Biochemist: The target is a DUF4259 domain-containing protein from Myxococcota.

Target sequence: MRAVSVRSSERGDLRVWGTGSFENEAAMRWVEHLEDAPDLEWVVSSLDEVLELDEAGDAPDSRSASRAIAAAETVAALASEPASSLPEEVRQWCFDNPGAELDEITPRALQALGVVLGESALREIYEEAGDLDGWEAEVEGLRDRLRG

Starting minibinder: MSEVARAFREAFREAGLPEASEELGDLFAEFYELFKEYYLRSGDFEIAYAYARFEFGLALAERGWGEVFRRFRRTERYRELLAEMREEVRRLQ

Here is the predicted structure of the unmutated complex.
Amino acid sequence: MRAVSVRSSERGDLRVWGTGSFENEAAMRWVEHLEDAPDLEWVVSSLDEVLELDEAGDAPDSRSASRAIAAAETVAALASEPASSLPEEVRQWCFDNPGAELDEITPRALQALGVVLGESALREIYEEAGDLDGWEAEVEGLRDRLRG
Amino acid sequence: MSEVARAFREAFREAGLPEASEELGDLFAEFYELFKEYYLRSGDFEIAYAYARFEFGLALAERGWGEVFRRFRRTERYRELLAEMREEVRRLQ
Repeated sequence: MRAVSVRSSERGDLRVWGTGSFENEAAMRWVEHLEDAPDLEWVVSSLDEVLELDEAGDAPDSRSASRAIAAAETVAALASEPASSLPEEVRQWCFDNPGAELDEITPRALQALGVVLGESALREIYEEAGDLDGWEAEVEGLRDRLRG
Repeated sequence: MSEVARAFREAFREAGLPEASEELGDLFAEFYELFKEYYLRSGDFEIAYAYARFEFGLALAERGWGEVFRRFRRTERYRELLAEMREEVRRLQ
């Protein structure tokens, strides 16, 4: 992983340390919030955040994109298709909150990932770091796990 | 290897896939035992399947069998296997 620009780092630009869905600071903060979530609302709202930005004609910022990916990973885990690197906190949350309504949520997760892959500040971060192909492969692998 | 593990591995061949590894067969047998345990507690196939399947999914991912099993899961043979599992636990009541 290559360092982002000094200016980006100084203004709190999203720090990433790998191409995995949880290898960035926004995703890890997202997981901290998930630990206390009493239902699927946190997961659904994270997907909708990206979908609403897209509907408004705005490319998602890097943090919104990262949250949507983490949410989509959680949907995949609820569908018994977890990432091998799924954080323990997410694994435990999924065990305590067995999926209902996945038929409605899964298409939204797939759509949100399409938005993130198409045009997002997160995509730009990985492109600048020279990791675009690896990151796209990770997100496409997630989309494959979501397809029933 | 248990009878369940053997039947599961043969089911891969019946689905037109390479025979599942011995490890994958053993993981399936563990999943099936957990599924029966949850069923005896809940009386509900969907609840038992959801909990046991989640643990199986984690094991598949950790051991590197996720993609191989996904190919099998998407086959008609897997749907038949689920029906057999549902019938089997009904006989345990």

Structural biologist: All structures and binding effects here are computed, not measured.

Biochemist: The first step is A61G/R74Q. What do those binder residues touch?

Structural biologist: Ala61 rests against the target's Pro82 and Ser84. Arg74 forms a salt bridge with target Asp144 and hydrogen-bonds to the backbone of Asp144 and Arg147. The pair is predicted to diminish binding sharply, leaving no reliable pose. Glycine gives up packing and glutamine gives up charge, so either could be responsible.

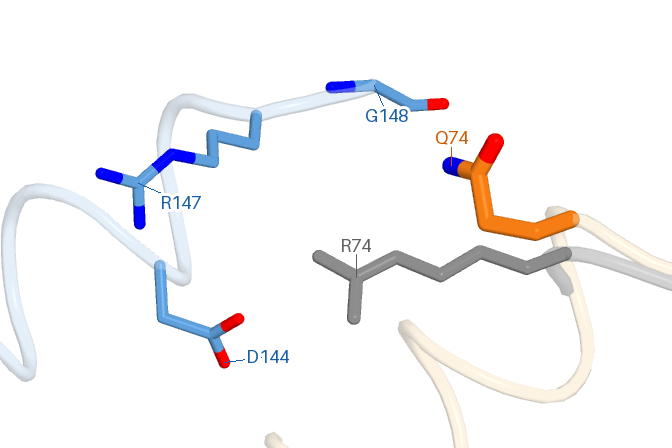
R74Q overlaid on the earlier pose near Asp144, Arg147 and Gly148, with the old side chain gray, the new one orange and target residues blue. Throughout, dashed lines are the polar contacts of just the one model drawn; some don't hold up in repeat predictions, and the text doesn't count them.

Biochemist: What about F54L/G57K?

Structural biologist: Phe54 packs against the target's Ala77, Arg91, Cys94 and Phe95, and its backbone hydrogen-bonds to Ser80. Gly57 only grazes target Ser80 and Pro82. These substitutions are predicted to diminish binding greatly, and no convincing complex forms. Leucine may underfill the ring's space, or lysine may crowd the target loop.

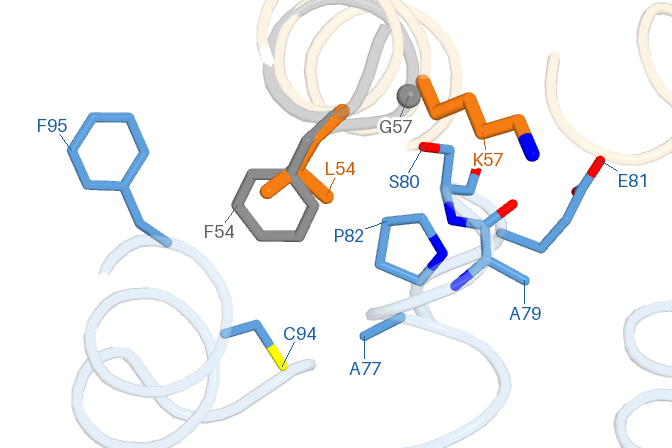
F54L/G57K overlaid on the earlier pose, near target Ser80, Pro82, Cys94 and Phe95.

Biochemist: And S21P/F35Y?

Structural biologist: Neither Ser21, in a binder loop, nor Phe35, in helix 2, has steady target contact. Together the substitutions are predicted to boost binding, and both enter the baseline. The new residues also lack steady contact, while binder Arg53 loses its hydrogen bond to target Ser80 and salt bridge with Glu81. The contacts don't explain the gain.

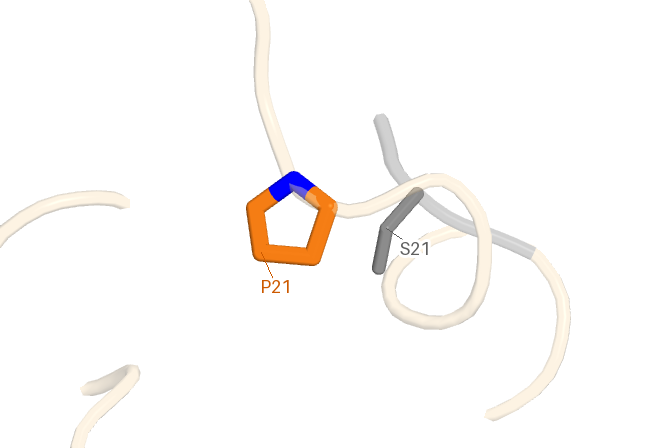
S21P, with no target residue close enough to draw.

Biochemist: How does F28L fare?

Structural biologist: Phe28, in binder helix 2, makes no lasting contact with the target. Leucine is predicted to diminish binding severely, with no dependable pose. Perhaps the ring supports the binder's own fold.

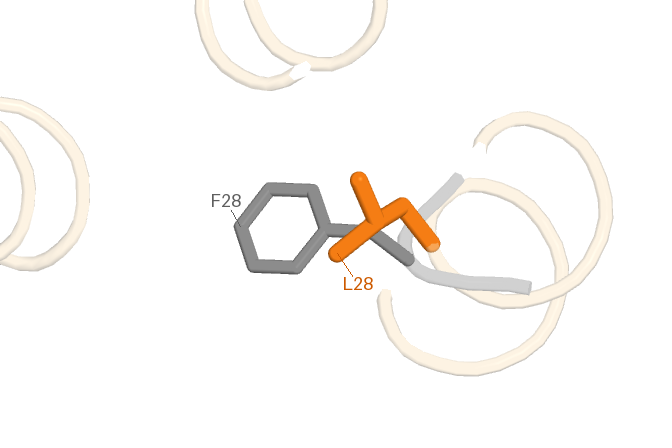
F28L, with no target residue within drawing range.

Biochemist: What happens with I47L?

Structural biologist: Ile47, in binder helix 3, has no steady target partner. The substitution is predicted to boost binding and joins the baseline. Leu47 packs against target Pro98. Moving the branch away from the backbone probably helps it reach that nonpolar ring.

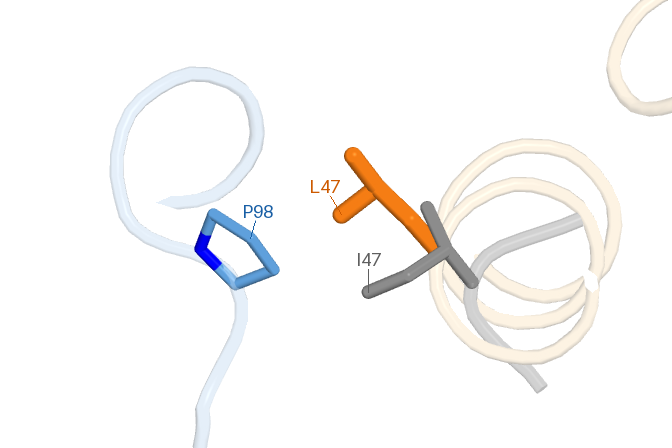
I47L beside target Pro98.

Biochemist: What does F54Q do?

Structural biologist: It replaces the binder ring lying against target Ala77, Arg91, Cys94 and Phe95. This is predicted to diminish binding drastically, and no credible pose emerges. A polar amide is probably a poor match for that largely nonpolar patch.

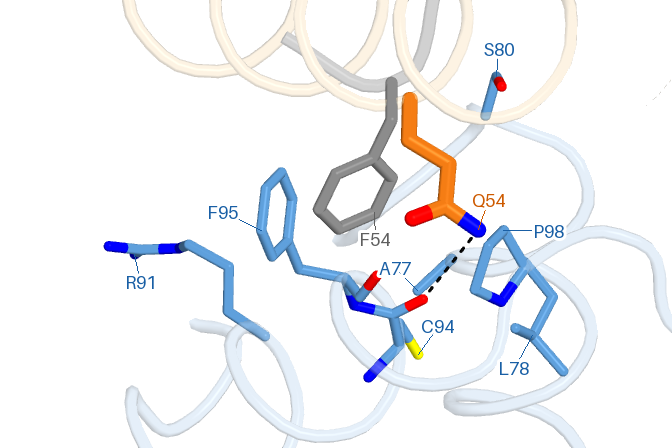
F54Q among target residues including Ala77, Arg91, Cys94 and Phe95.

Biochemist: And Y51P?

Structural biologist: In the baseline, Tyr51 leans on target Phe95. Proline is predicted to diminish binding. It holds no steady contact, and binder Leu47 loses Pro98 too. Besides removing the aromatic ring, proline lacks the backbone NH a helix needs and may distort helix 3.

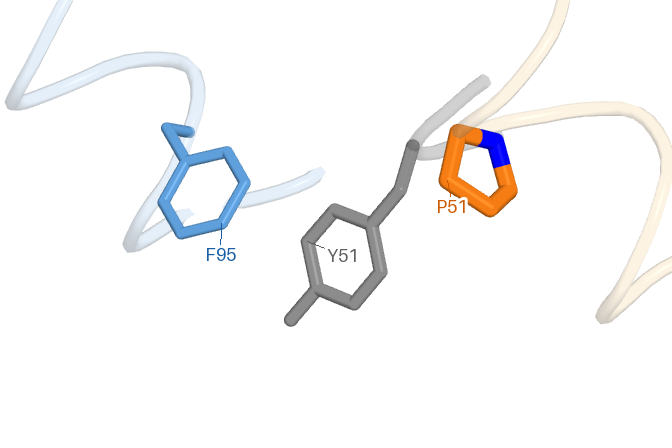
Y51P near target Phe95.

Biochemist: How about R53K/R73E?

Structural biologist: Arg53 packs against target Ser80, and Arg73 forms a salt bridge with target Glu81. The combination is predicted to diminish binding heavily, with no trustworthy pose. Glu73 would plausibly repel Glu81, but the lysine's share can't be separated out.

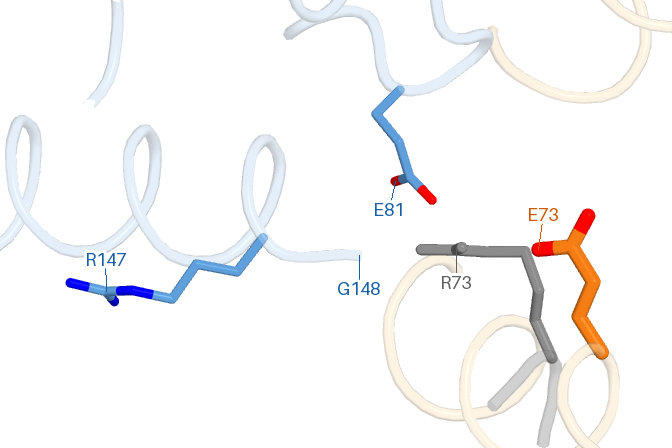
R73E near target Glu81, Arg147 and Gly148.

Biochemist: What comes of A50P?

Structural biologist: Ala50, in binder helix 3, has no stable target contact. The step is predicted to diminish binding. Proline gains no contact either, so the cost may come from straining the helix.

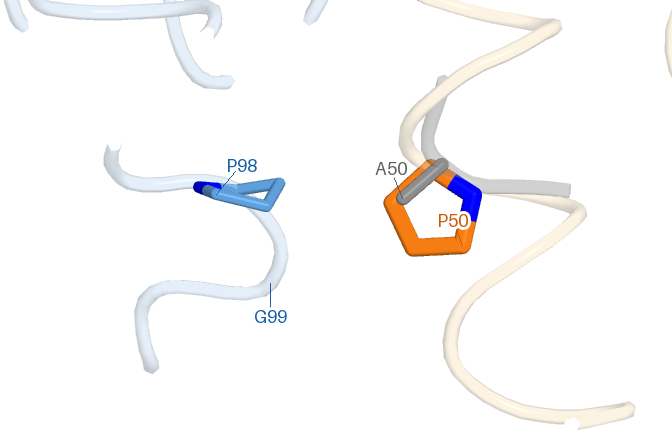
A50P near target Pro98 and Gly99.

Biochemist: What about R70Y, in helix 4?

Structural biologist: Arg70 packs against the target's Glu81 and Arg145 and forms salt bridges with Glu81 and Asp144. Tyrosine is predicted to diminish binding substantially. The binder adopts a different pose, with Tyr70 hydrogen-bonding to target Asp54 and packing against it and the target's Gly57, Asp58, Ala59 and Glu119. Losing the charge likely weakens the original site, and these contacts don't compensate.

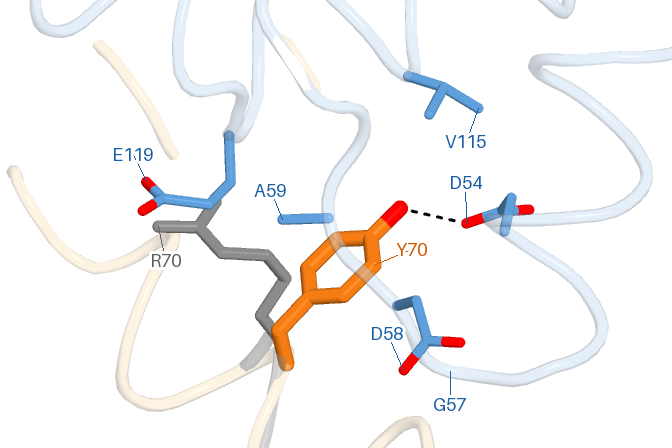
R70Y with the old binder overlaid on the new pose, near target Asp54, Asp58 and Glu119.

Biochemist: And L58I/A61L?

Structural biologist: Binder Leu58 touches target Pro82 and Arg91, while Ala61 touches Pro82 and Ser84. Swapping both is predicted to diminish binding steeply, leaving the pose unresolved. The fit around Pro82 may be too snug for altered branching or added bulk, though neither substitution is tried alone.

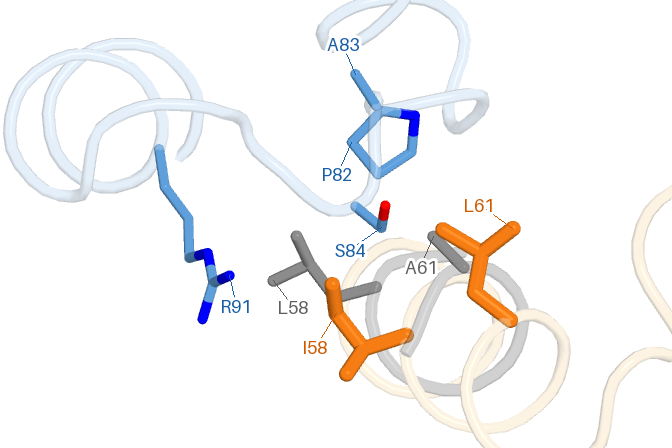
L58I/A61L beside target Pro82, Ala83, Ser84 and Arg91.

Biochemist: How does F54Y compare with the baseline?

Structural biologist: Phe54 still sits against target Ala77, Arg91, Cys94 and Phe95. Adding a hydroxyl is predicted to diminish binding greatly, and no reliable pose remains. Taken with glutamine, this suggests a tight site that tolerates polar groups poorly.

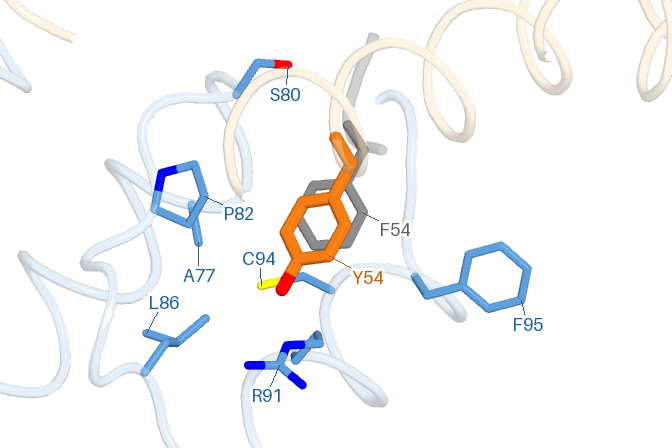
F54Y near target Ala77, Leu86, Arg91, Cys94 and Phe95.

Biochemist: What does R74Y do?

Structural biologist: It replaces the binder arginine that pairs with target Asp144 and hydrogen-bonds to the backbone of Asp144 and Arg147. Tyrosine is predicted to diminish binding sharply, without a convincing pose. A neutral ring probably can't replace a charged group that donates several hydrogen bonds, which also fits the earlier pair containing R74Q.

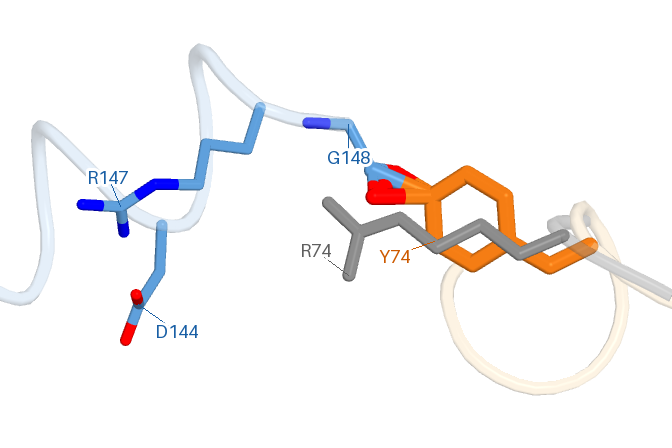
R74Y beside target Asp144, Arg147 and Gly148.

Biochemist: And A50W?

Structural biologist: Ala50 still has no steady partner on the target. Tryptophan is predicted to boost binding greatly and is carried into the baseline. It packs against target Leu78, Pro98 and Gly99. Binder Tyr51 gains a hydrogen bond to the target's Phe95 backbone, and Phe54 regains its backbone hydrogen bond to Ser80. The large ring likely covers surface beyond the reach of alanine or proline, seating helix 3 more closely.

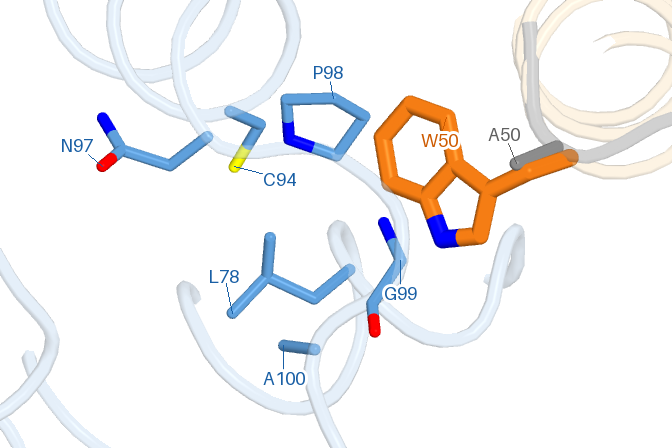
A50W near target Leu78, Cys94, Pro98 and Gly99.

Biochemist: What about R70W?

Structural biologist: Arg70 now packs against target Glu81, Asp144 and Arg145, with salt bridges to both acids. This substitution is predicted to diminish binding. Trp70 merely brushes the target's Glu81, Asp144, Arg147 and Gly148. Binder Arg53 recovers its salt bridge with Glu81, but Arg74 loses its salt bridge and hydrogen bonds. As with tyrosine, aromatic bulk seems a poor substitute for positive charge.

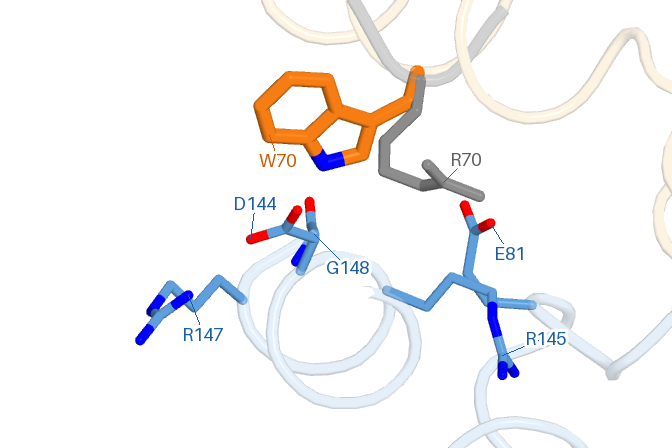
R70W near target Glu81, Asp144, Arg145 and Arg147.

Biochemist: And L47M?

Structural biologist: Leu47 lies against target Pro98. Methionine is predicted to leave binding about the same, so the baseline keeps leucine. Met47 also packs against Pro98, suggesting that either nonpolar chain can reach it.

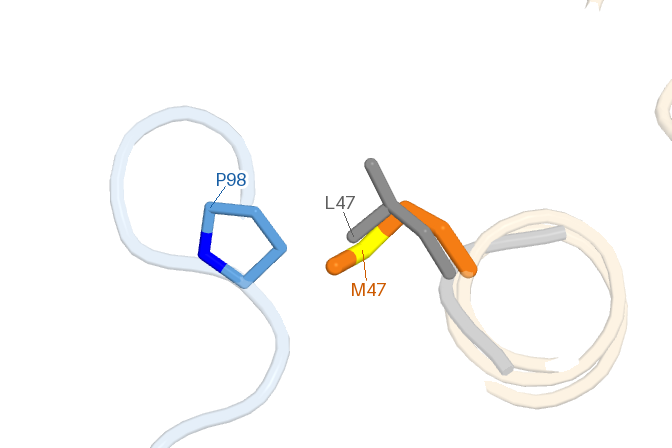
L47M beside target Pro98.

Biochemist: Which design comes out best overall?

Structural biologist: The one carrying S21P/F35Y/I47L/A50W. Together these are predicted to boost binding greatly over the start, with a confidently modelled interface.

Final sequence: MSEVARAFREAFREAGLPEAPEELGDLFAEFYELYKEYYLRSGDFELAYWYARFEFGLALAERGWGEVFRRFRRTERYRELLAEMREEVRRLQ

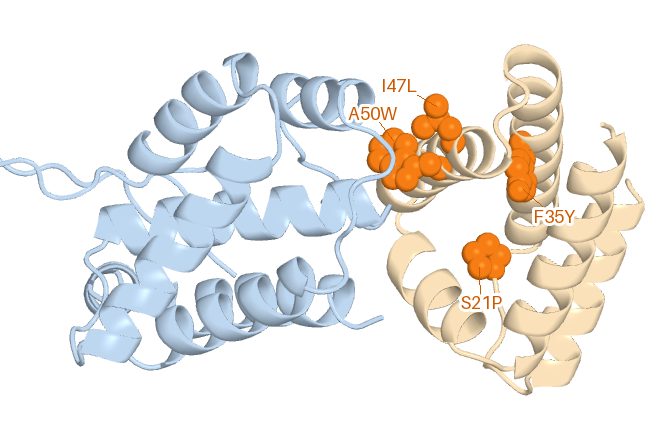
The final complex, with the target pale blue, the binder pale orange and side chains that differ from the start as orange spheres.

Biochemist: So what does this target want from a binder?

Structural biologist: The predictions favor mostly nonpolar packing from helix 3 and positive charge from helix 4. On helix 3, that means leucine or methionine at 47 against target Pro98, tryptophan at 50 over Leu78, Pro98 and Gly99, tyrosine at 51 against Phe95, and phenylalanine at 54 against Arg91, Cys94 and Phe95. On helix 4, they favor arginines at 70 and 74, facing the target's Glu81 and Asp144.

Binder Arg53, Gly57, Leu58, Ala61 and Arg73, along the target loop from Ser80 to Ser84, also look worth keeping, as do Pro21 and Tyr35, though all are tested only in pairs. The predictions argue against proline at 50 or 51, polar groups at 54, neutral aromatics at 70 or 74, and shrinking Phe28 to leucine, even though it lies outside the interface.